Q: The target is a hemolysin-type calcium-binding protein from Pseudomonadota, and the binder is a nanobody. What chemical problem does this site pose?

A: It asks for two opposite things at once. A greasy strand and some hydrophobic loop residues want water-excluding side chains, while the loops around them are rich in aspartate, which favors positive charge and polar partners. A binder has to serve both within a few residues of each other.

Q: Here are the two chains, each numbered sequentially from its first residue.

Target: MGGNVDRITDFGVADDVILLDSRIFEGLVGEGVLSFGAFHKSSTGTAQDASDRIIYDTDGGTLSYDADGAGQTDAIRFARLDPGLRLTAEDFYIV

Starting nanobody: QVQLVESGGGLVQAGGSLRLSCAASGRSISTYNAGWFRQAPGKEREFVAVVSSDGGRTDYAHSVKGRFTISRDNAKNTVYLQMNSLKPEDTAVYYCAVAEGYSHFLLAFYWGQGTQVTVSS

Modelled complex:
Amino acid sequence: MGGNVDRITDFGVADDVILLDSRIFEGLVGEGVLSFGAFHKSSTGTAQDASDRIIYDTDGGTLSYDADGAGQTDAIRFARLDPGLRLTAEDFYIV
Amino acid sequence: QVQLVESGGGLVQAGGSLRLSCAASGRSISTYNAGWFRQAPGKEREFVAVVSSDGGRTDYAHSVKGRFTISRDNAKNTVYLQMNSLKPEDTAVYYCAVAEGYSHFLLAFYWGQGTQVTVSS
């Protein structure tokens, strides 16, 4: 994670699902749809609090993973979508 | 564009078996990962199983591991789910999906319409 990130064009918020492997995203707990408190979106792409794990930068379109939320570990980019998508936690699934 | 059609669902007694098929048309799915999800009434969609494009890697939800087997036949453009030792909690609509593999995640981007599986006690 962190270097060149995959670009996803034409992400369909209504139908598409990003499947996150818990063995790679080790700060995600449980299987299933990403919890509401684990998802954050902002124009700065930064975590708001310690529960945030998946962060969407609405201006740049980047998805980042923050293993400890607003703690000492910086978020690491893992994908780039279009900016301004109406993403929710329901677009992500932990496997 | 791809179309996915599930079949093989039905009513079965607990302890029984069913084999689900997912036939793809419109184009080949041999380059995509493929999988099964399920959704019971009033619950969120649940991951069941995934198989890599070449069939060499599989992964399963903990609740079905050891009872269900995913496979694929790329020559027939078809994905299968063999379900053994069925339990009432396996009752759900089962959906086939195809997914692209990325460096750190999968993107499930196309879904079938589903087939109902009902397991009676």

How does the starting design sit on the target?

A: Mostly through CDR3. The binder's L106 and A108 pair backbone to backbone with the target's L19 and V17, so the loop runs along that strand. Around them, the binder's F105 covers the target's I8, I18, F78 and A79, L107 meets F11 and D16, and Y102 lies over D6 and I8. The binder's framework adds F37 on L19 and F47 on Y93 and V95. All of this is computed: a structure prediction model, not a laboratory assay, supplies both the contacts and the verdict on each replacement. Whether any of these designs really binds is unknown.

Q: Start with H104 in CDR3, whose side chain hydrogen-bonds to the backbone of the target's M1 and rests against M1 and F25. Does H104R weaken or strengthen binding to the target?

A: It is predicted to weaken it, by a large margin, so the working design keeps H104. The model can't place the variant with confidence, so there are no new contacts to read. Arginine is longer and fully charged, which may suit the hydrophobic surfaces of M1 and F25 poorly.

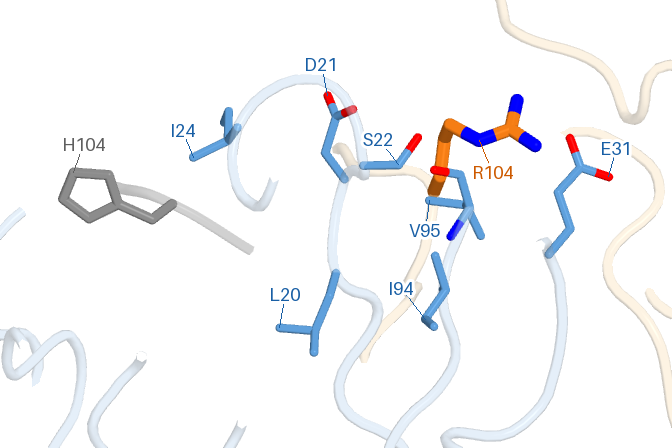
H104R laid onto the earlier design's pose, old side chain gray, new one orange and target residues blue, including L20, D21, I24 and V95. Here and below, any dashes link polar atoms that lie close in one sampled model; the text follows the consensus of the predictions, so the two can differ.

Q: The next round makes two replacements together: D59K in CDR2 and G101K in CDR3. Does D59K/G101K improve binding to the target?

A: Yes, in the prediction, and both replacements enter the working design. D59 forms a salt bridge with the target's R23. K59 instead bridges to the target's D21 and hydrogen-bonds to the backbone of V95, though it now sits near R23 with the same charge. K101, like G101, has no steady contact with the target. Added positive charge plausibly suits such an acidic surface, but the round can't divide the credit between the two lysines.

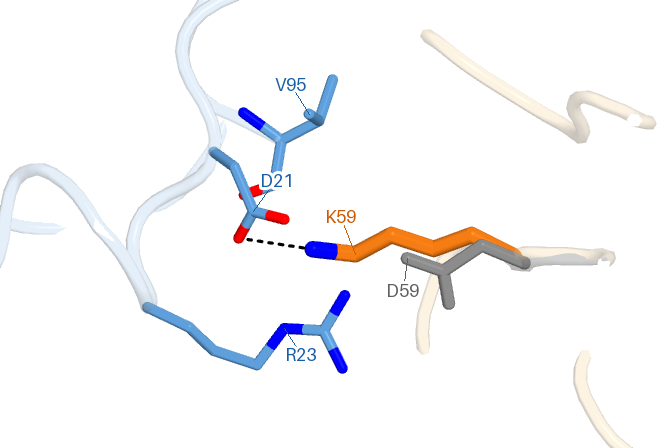
D59K, with the target's D21, R23 and V95.

Q: Y102 in CDR3 lies over the target's D6 and I8. Does Y102N strengthen or weaken the complex with the target?

A: It weakens it greatly, by prediction, and Y102 stays. The variant has no confidently modelled position. Asparagine is probably too short to cover D6 and I8 as the tyrosine does.

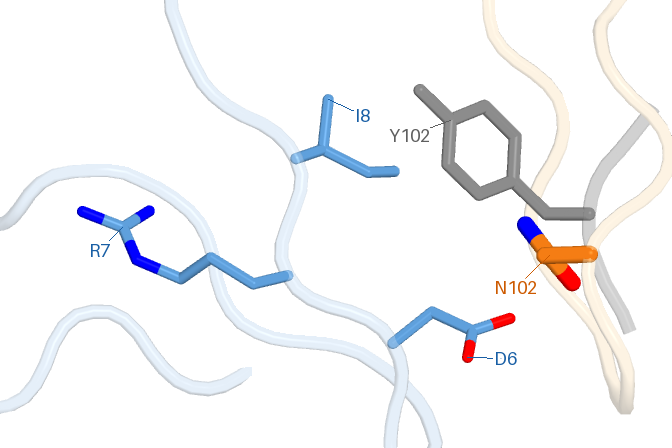
Y102N, with the target's D6, R7 and I8.

Q: F109, near the end of CDR3, makes only slight contact with the target's D16. Would the F109K variant be a stronger or a weaker candidate for binding the target?

A: Stronger, it seems from the model, and K109 joins the working design. The lysine forms salt bridges with the target's D10 and D16, and its side chain also hydrogen-bonds to the backbone of D10. Nearby, the binder's L107 now reaches the target's I8 as well. The likely reason is charge: a positive group replaces a greasy ring beside two aspartates.

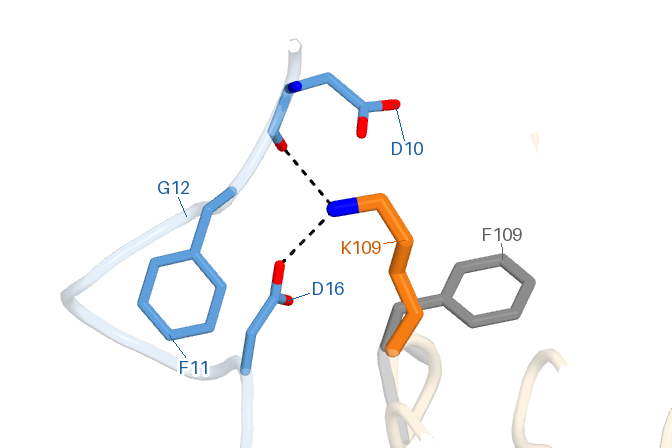
F109K, with the target's D10, F11, G12 and D16.

Q: Two neighboring CDR3 leucines change together next. L106 lies on the target's L19, and L107 on I8, F11 and D16. Does L106F/L107M weaken or strengthen binding to the target?

A: The prediction is that it weakens binding, so both leucines stay. The contacts don't explain this well. F106 and M107 keep the same partners as the leucines, and the binder's H104 even gains the backbones of G2 and N4 and the side chain of F78. The one recorded loss is the salt bridge from K59 to D21. A poorer fit of the new shapes is possible, but neither replacement can be singled out.

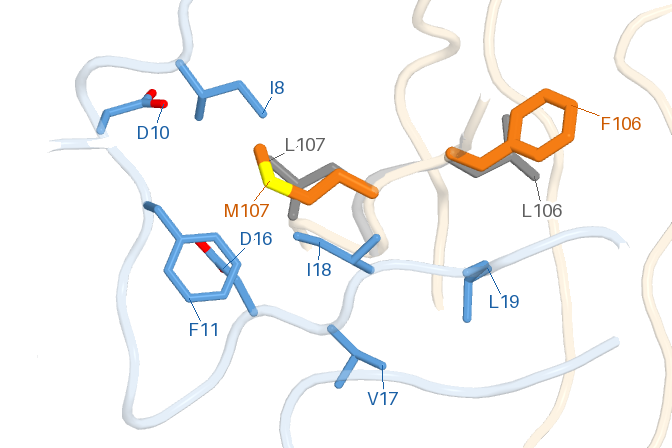
L106F and L107M, with the target's I8, F11, D16 and L19 among the residues drawn.

Q: Back to position 109, where K109 now holds D10 and D16. Does K109Y improve binding to the target?

A: No, it is predicted to make binding worse, and K109 stays. Y109 still lies against the target's D16, but both salt bridges and the hydrogen bond to the backbone of D10 are gone. Elsewhere, the binder's F37 loses its contact with the target's Y93. Tyrosine has no positive charge to offer the two aspartates, which is probably what costs it.

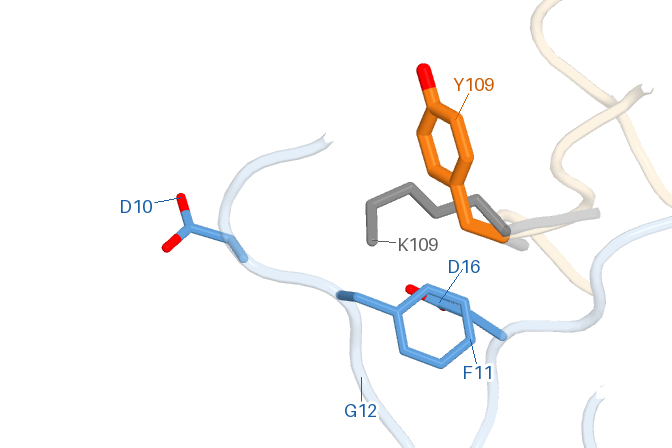
K109Y, with the target's D10, F11, G12 and D16.

Q: Now L107 alone, with a larger aromatic side chain. Does L107F strengthen or weaken the complex with the target?

A: It weakens it, and the predicted drop is large, so L107 remains. F107 touches the same I8, F11 and D16. What changes is next door: K109 loses its salt bridge to D16 and its hydrogen bond to the backbone of D10. The bulkier ring may be crowding the lysine.

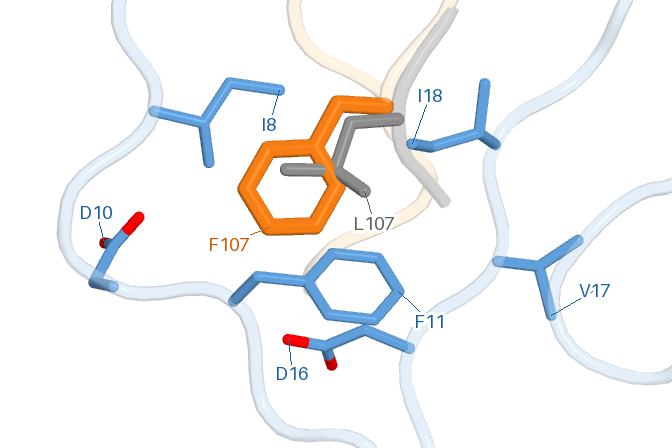
L107F, with the target's I8, D10, F11 and D16 among the residues drawn.

Q: Y102 comes up again, this time with a long, positively charged side chain. Would the Y102K variant be a stronger or a weaker candidate for binding the target?

A: Neither; the model rates it about equivalent, and the working design keeps Y102. K102 still lies over both D6 and I8. Its length may let it cover what the tyrosine covers, so an aromatic ring doesn't look essential here.

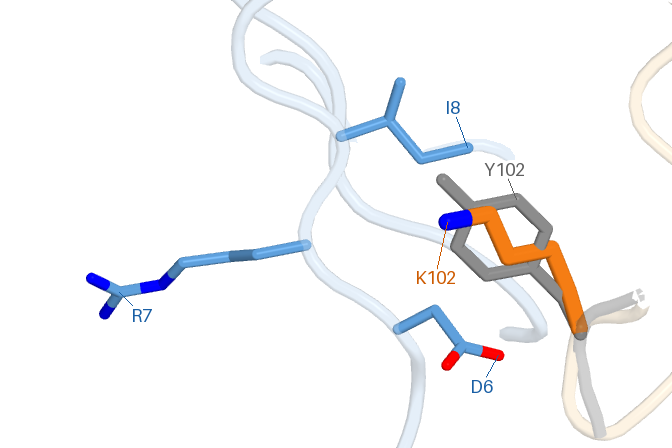
Y102K, with the target's D6, R7 and I8.

Q: The next round pairs Y102V with A108V. A108 sits where the loop's backbone bonds to the target's V17. Does Y102V/A108V weaken or strengthen binding to the target?

A: It weakens binding in the prediction, and neither valine is kept. V102 touches D6 but no longer I8. V108 keeps the backbone pairing and adds side-chain contact with V17 and L19, while the binder's L107 loses D16. The shorter side chain at 102 is one plausible cost, but the pair doesn't show which replacement matters more.

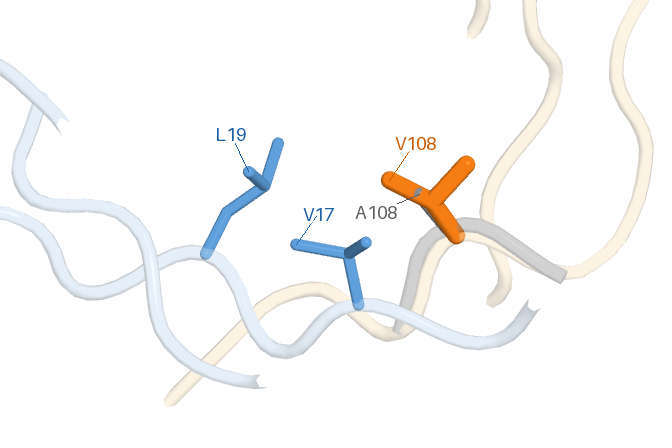
A108V, with the target's V17 and L19.

Q: The same two positions now take acids. Does Y102E/A108D improve binding to the target?

A: No, it is predicted to make binding far worse, and the working design is unchanged. Neither new side chain has a confident placement. Negative charge is a likely problem, since position 102 faces D6 and the target's D15 and D16 lie close to V17. The two acids come together, though, so their shares stay unknown.

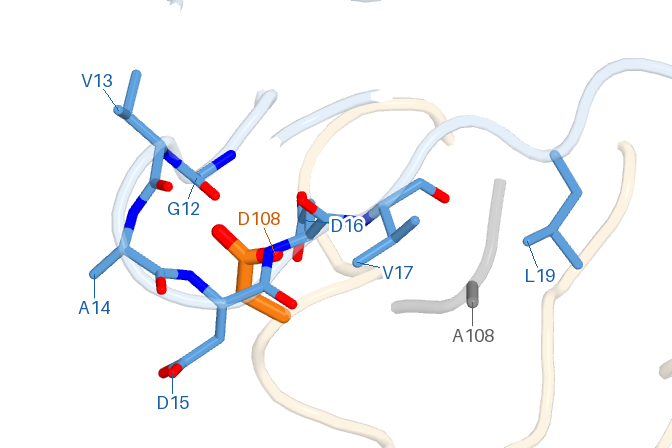
A108D laid onto the earlier design's pose, with the target's D15, D16, V17 and L19 among the residues drawn.

Q: What about a small polar residue in place of K109? Does K109S strengthen or weaken the complex with the target?

A: It weakens it, by prediction, so K109 stays. S109 does hydrogen-bond to the target's D16, but the salt bridges to D10 and D16 and the bond to the backbone of D10 disappear. A short, neutral side chain seems a poor substitute for a long, charged one here.

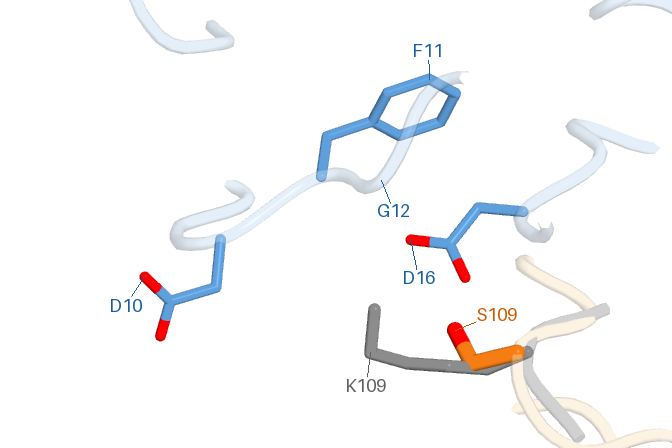
K109S, with the target's D10, F11, G12 and D16.

Q: Next, isoleucine goes in at both 106 and 109. Would the L106I/K109I variant be a stronger or a weaker candidate for binding the target?

A: Weaker, and by a wide margin as modelled; both replacements are dropped. I106 keeps the backbone pairing and the side-chain contact with L19. I109 has only a marginal contact with D16, and the lysine's polar bonds are lost. The binder's F37 also leaves Y93, and K59 leaves the backbone of V95. Losing the charge at 109 probably contributes, but the effect of L106I isn't isolated.

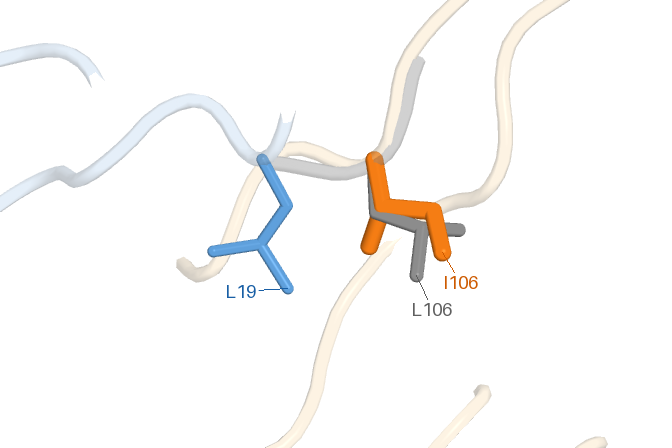
L106I, with the target's L19.

Q: A99, at the start of CDR3, has no steady contact with the target. Does A99I weaken or strengthen binding to the target?

A: It strengthens binding, the model predicts, and I99 enters the working design. The contacts don't account for it. I99 only grazes the target's L19, while F37 loses Y93 and K59 loses both D21 and the backbone of V95, keeping just a side-chain contact with V95. Extra hydrophobic bulk near L19 may help, but that is a tentative reading.

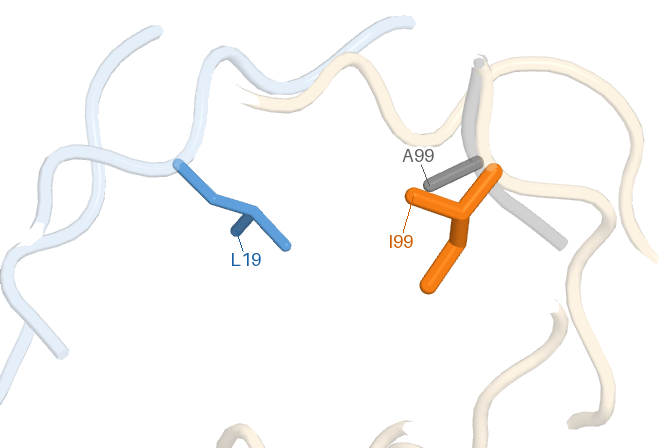
A99I, with the target's L19.

Q: F105 fills a greasy patch formed by the target's I8, I18, F78 and A79. Does F105L improve binding to the target?

A: No, it's predicted to be roughly neutral, and F105 stays. L105 keeps I8, I18 and F78 and gives up A79. Around it, H104 gains F78 and W111 gains V17, while L107 loses I8 and the binder's E100 comes near D10, a like charge. Leucine is still hydrophobic, which may be enough for this patch.

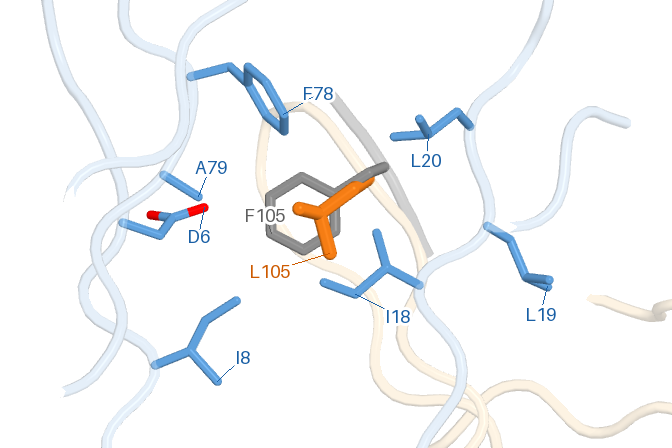
F105L, with the target's I8, I18, F78 and A79 among the residues drawn.

Q: And the branched alternative at the same position? Does F105I strengthen or weaken the complex with the target?

A: It does neither, by prediction, so F105 again remains. I105 touches I18, F25 and F78, but not I8 or A79. K59 regains its salt bridge with D21 and H104 gains F78, against the loss of L107's contact with I8 and the same approach of E100 to D10. Once more, a greasy side chain seems to suffice.

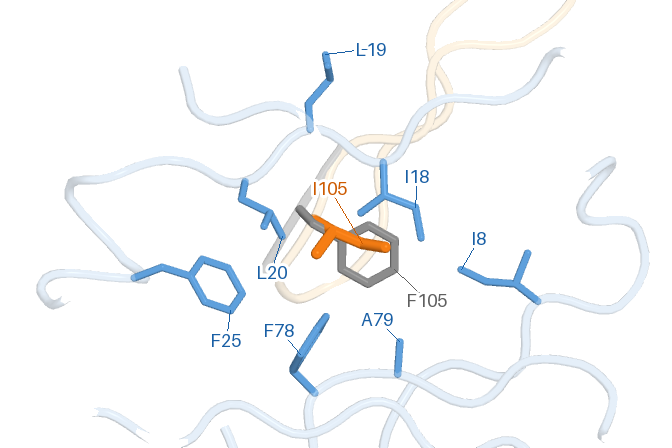
F105I, with the target's I8, I18, F25 and F78 among the residues drawn.

Q: This round enlarges two residues on the paired stretch of CDR3. Would the L106W/A108L variant be a stronger or a weaker candidate for binding the target?

A: Much weaker, according to the model, and L106 and A108 stay. The contacts alone would not suggest it: both backbone pairings survive, W106 still lies on L19, and L108 adds V17 and L19. K59 and H104 gain contacts too. Too much bulk against the strand is a possible cause, but the two replacements can't be separated.

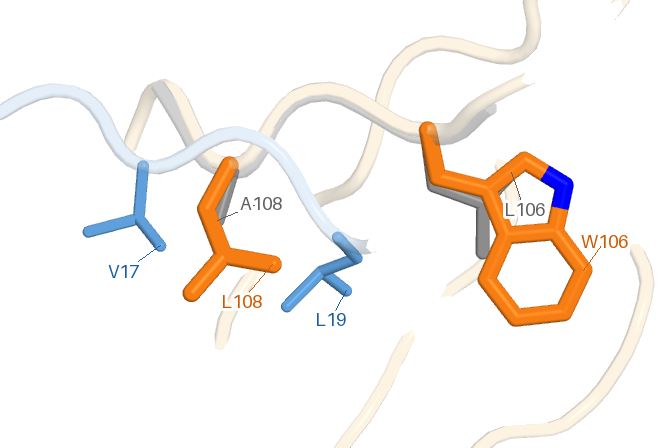
L106W and A108L, with the target's V17 and L19.

Q: In the current working design, H104 touches only the target's M1. Does H104F weaken or strengthen binding to the target?

A: Neither; it's predicted to hold steady, and H104 is retained. F104 rests on M1 just as the histidine does. An uncharged aromatic ring appears acceptable against this hydrophobic neighbor.

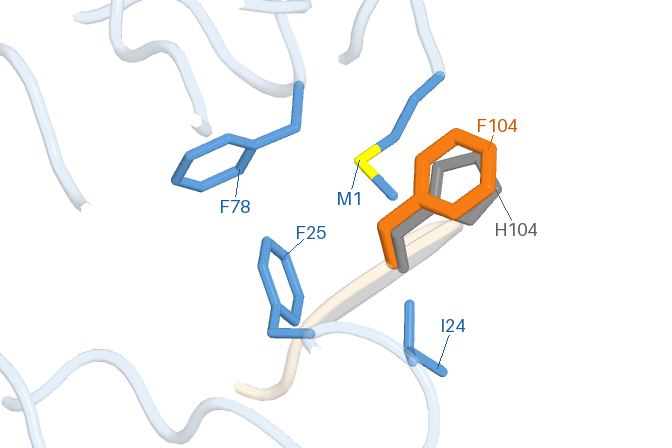
H104F, with the target's M1, I24, F25 and F78.

Q: K59 now only lies against the target's V95. Does K59N improve binding to the target?

A: No, it's roughly neutral in the prediction, and K59 stays. N59 has no steady contact with the target, while H104 gains a hydrogen bond to the backbone of N4. With its salt bridge to D21 already gone, the lysine probably has little left to lose here.

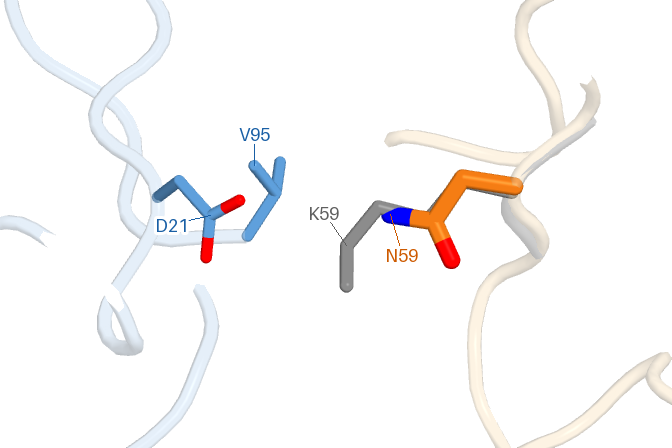
K59N, with the target's D21 and V95.

Q: Now H104I and L107Y together. Does H104I/L107Y strengthen or weaken the complex with the target?

A: It weakens it, by prediction, and neither replacement is kept. I104 gains F25 and F78 alongside M1. Y107 hydrogen-bonds to D16 and to the backbone of D10 but loses I18, and K109 loses its own bond to that backbone and its salt bridge to D16. The tyrosine may be displacing the lysine from its partners, though the round doesn't isolate it from H104I.

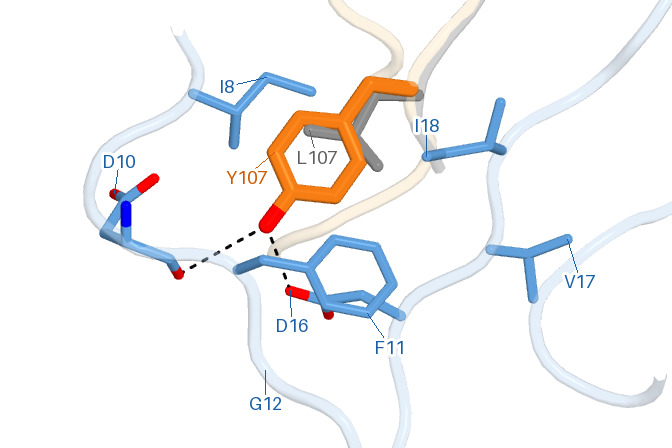
L107Y, with the target's I8, D10, D16 and I18 among the residues drawn.

Q: Which design stands at the end?

A: The one carrying D59K, A99I, G101K and F109K, predicted to be far better than the starting nanobody.

Final design: QVQLVESGGGLVQAGGSLRLSCAASGRSISTYNAGWFRQAPGKEREFVAVVSSDGGRTKYAHSVKGRFTISRDNAKNTVYLQMNSLKPEDTAVYYCAVIEKYSHFLLAKYWGQGTQVTVSS

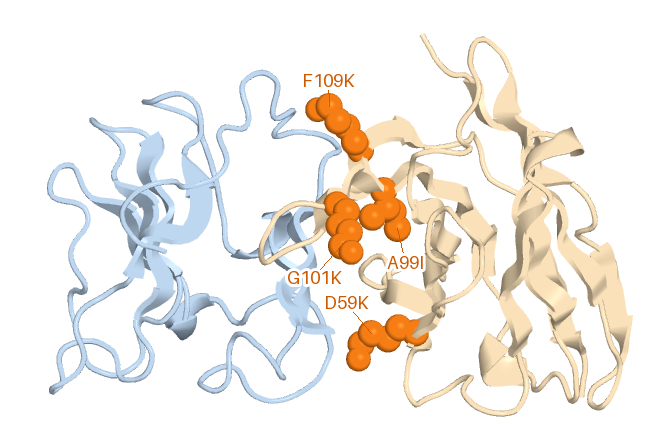
The whole final complex, target pale blue and binder pale orange, with the side chains that differ from the start as orange spheres.

Q: So what does this target want from a binder?

A: The predictions favor a CDR3 that pairs with the strand at V17 and L19, fills the greasy patch, and offers positive charge to the aspartates.

The clearest position is 109. It wants lysine, facing D10 and D16: phenylalanine, tyrosine and serine all rank lower, and isoleucine does so alongside L106I. Position 107 favors leucine. Phenylalanine is much worse there, and methionine and tyrosine also lose, though only in pairs.

Position 102 needs reach over D6 and I8. Tyrosine and lysine look equivalent, asparagine fails badly, and valine and glutamate fail in company with changes at 108. Position 105 needs a hydrophobic side chain, and phenylalanine, leucine and isoleucine serve about equally. At 104, histidine or phenylalanine is tolerated, while arginine is not.

At 106 and 108, keeping leucine and alanine is the safer choice, because every tested change there loses. Each came with another replacement, so that advice is provisional. Isoleucine at 99 is favored for reasons the contacts leave unclear. Lysine at 59 arrived in a helpful pair, yet asparagine later does as well.

What to avoid is losing the charge at 109, crowding it from 107, and, more tentatively, placing acids at 102 and 108 or adding bulk along the paired strand. A longer contact list is no guarantee either: several variants keep or gain contacts and are still predicted to bind less well.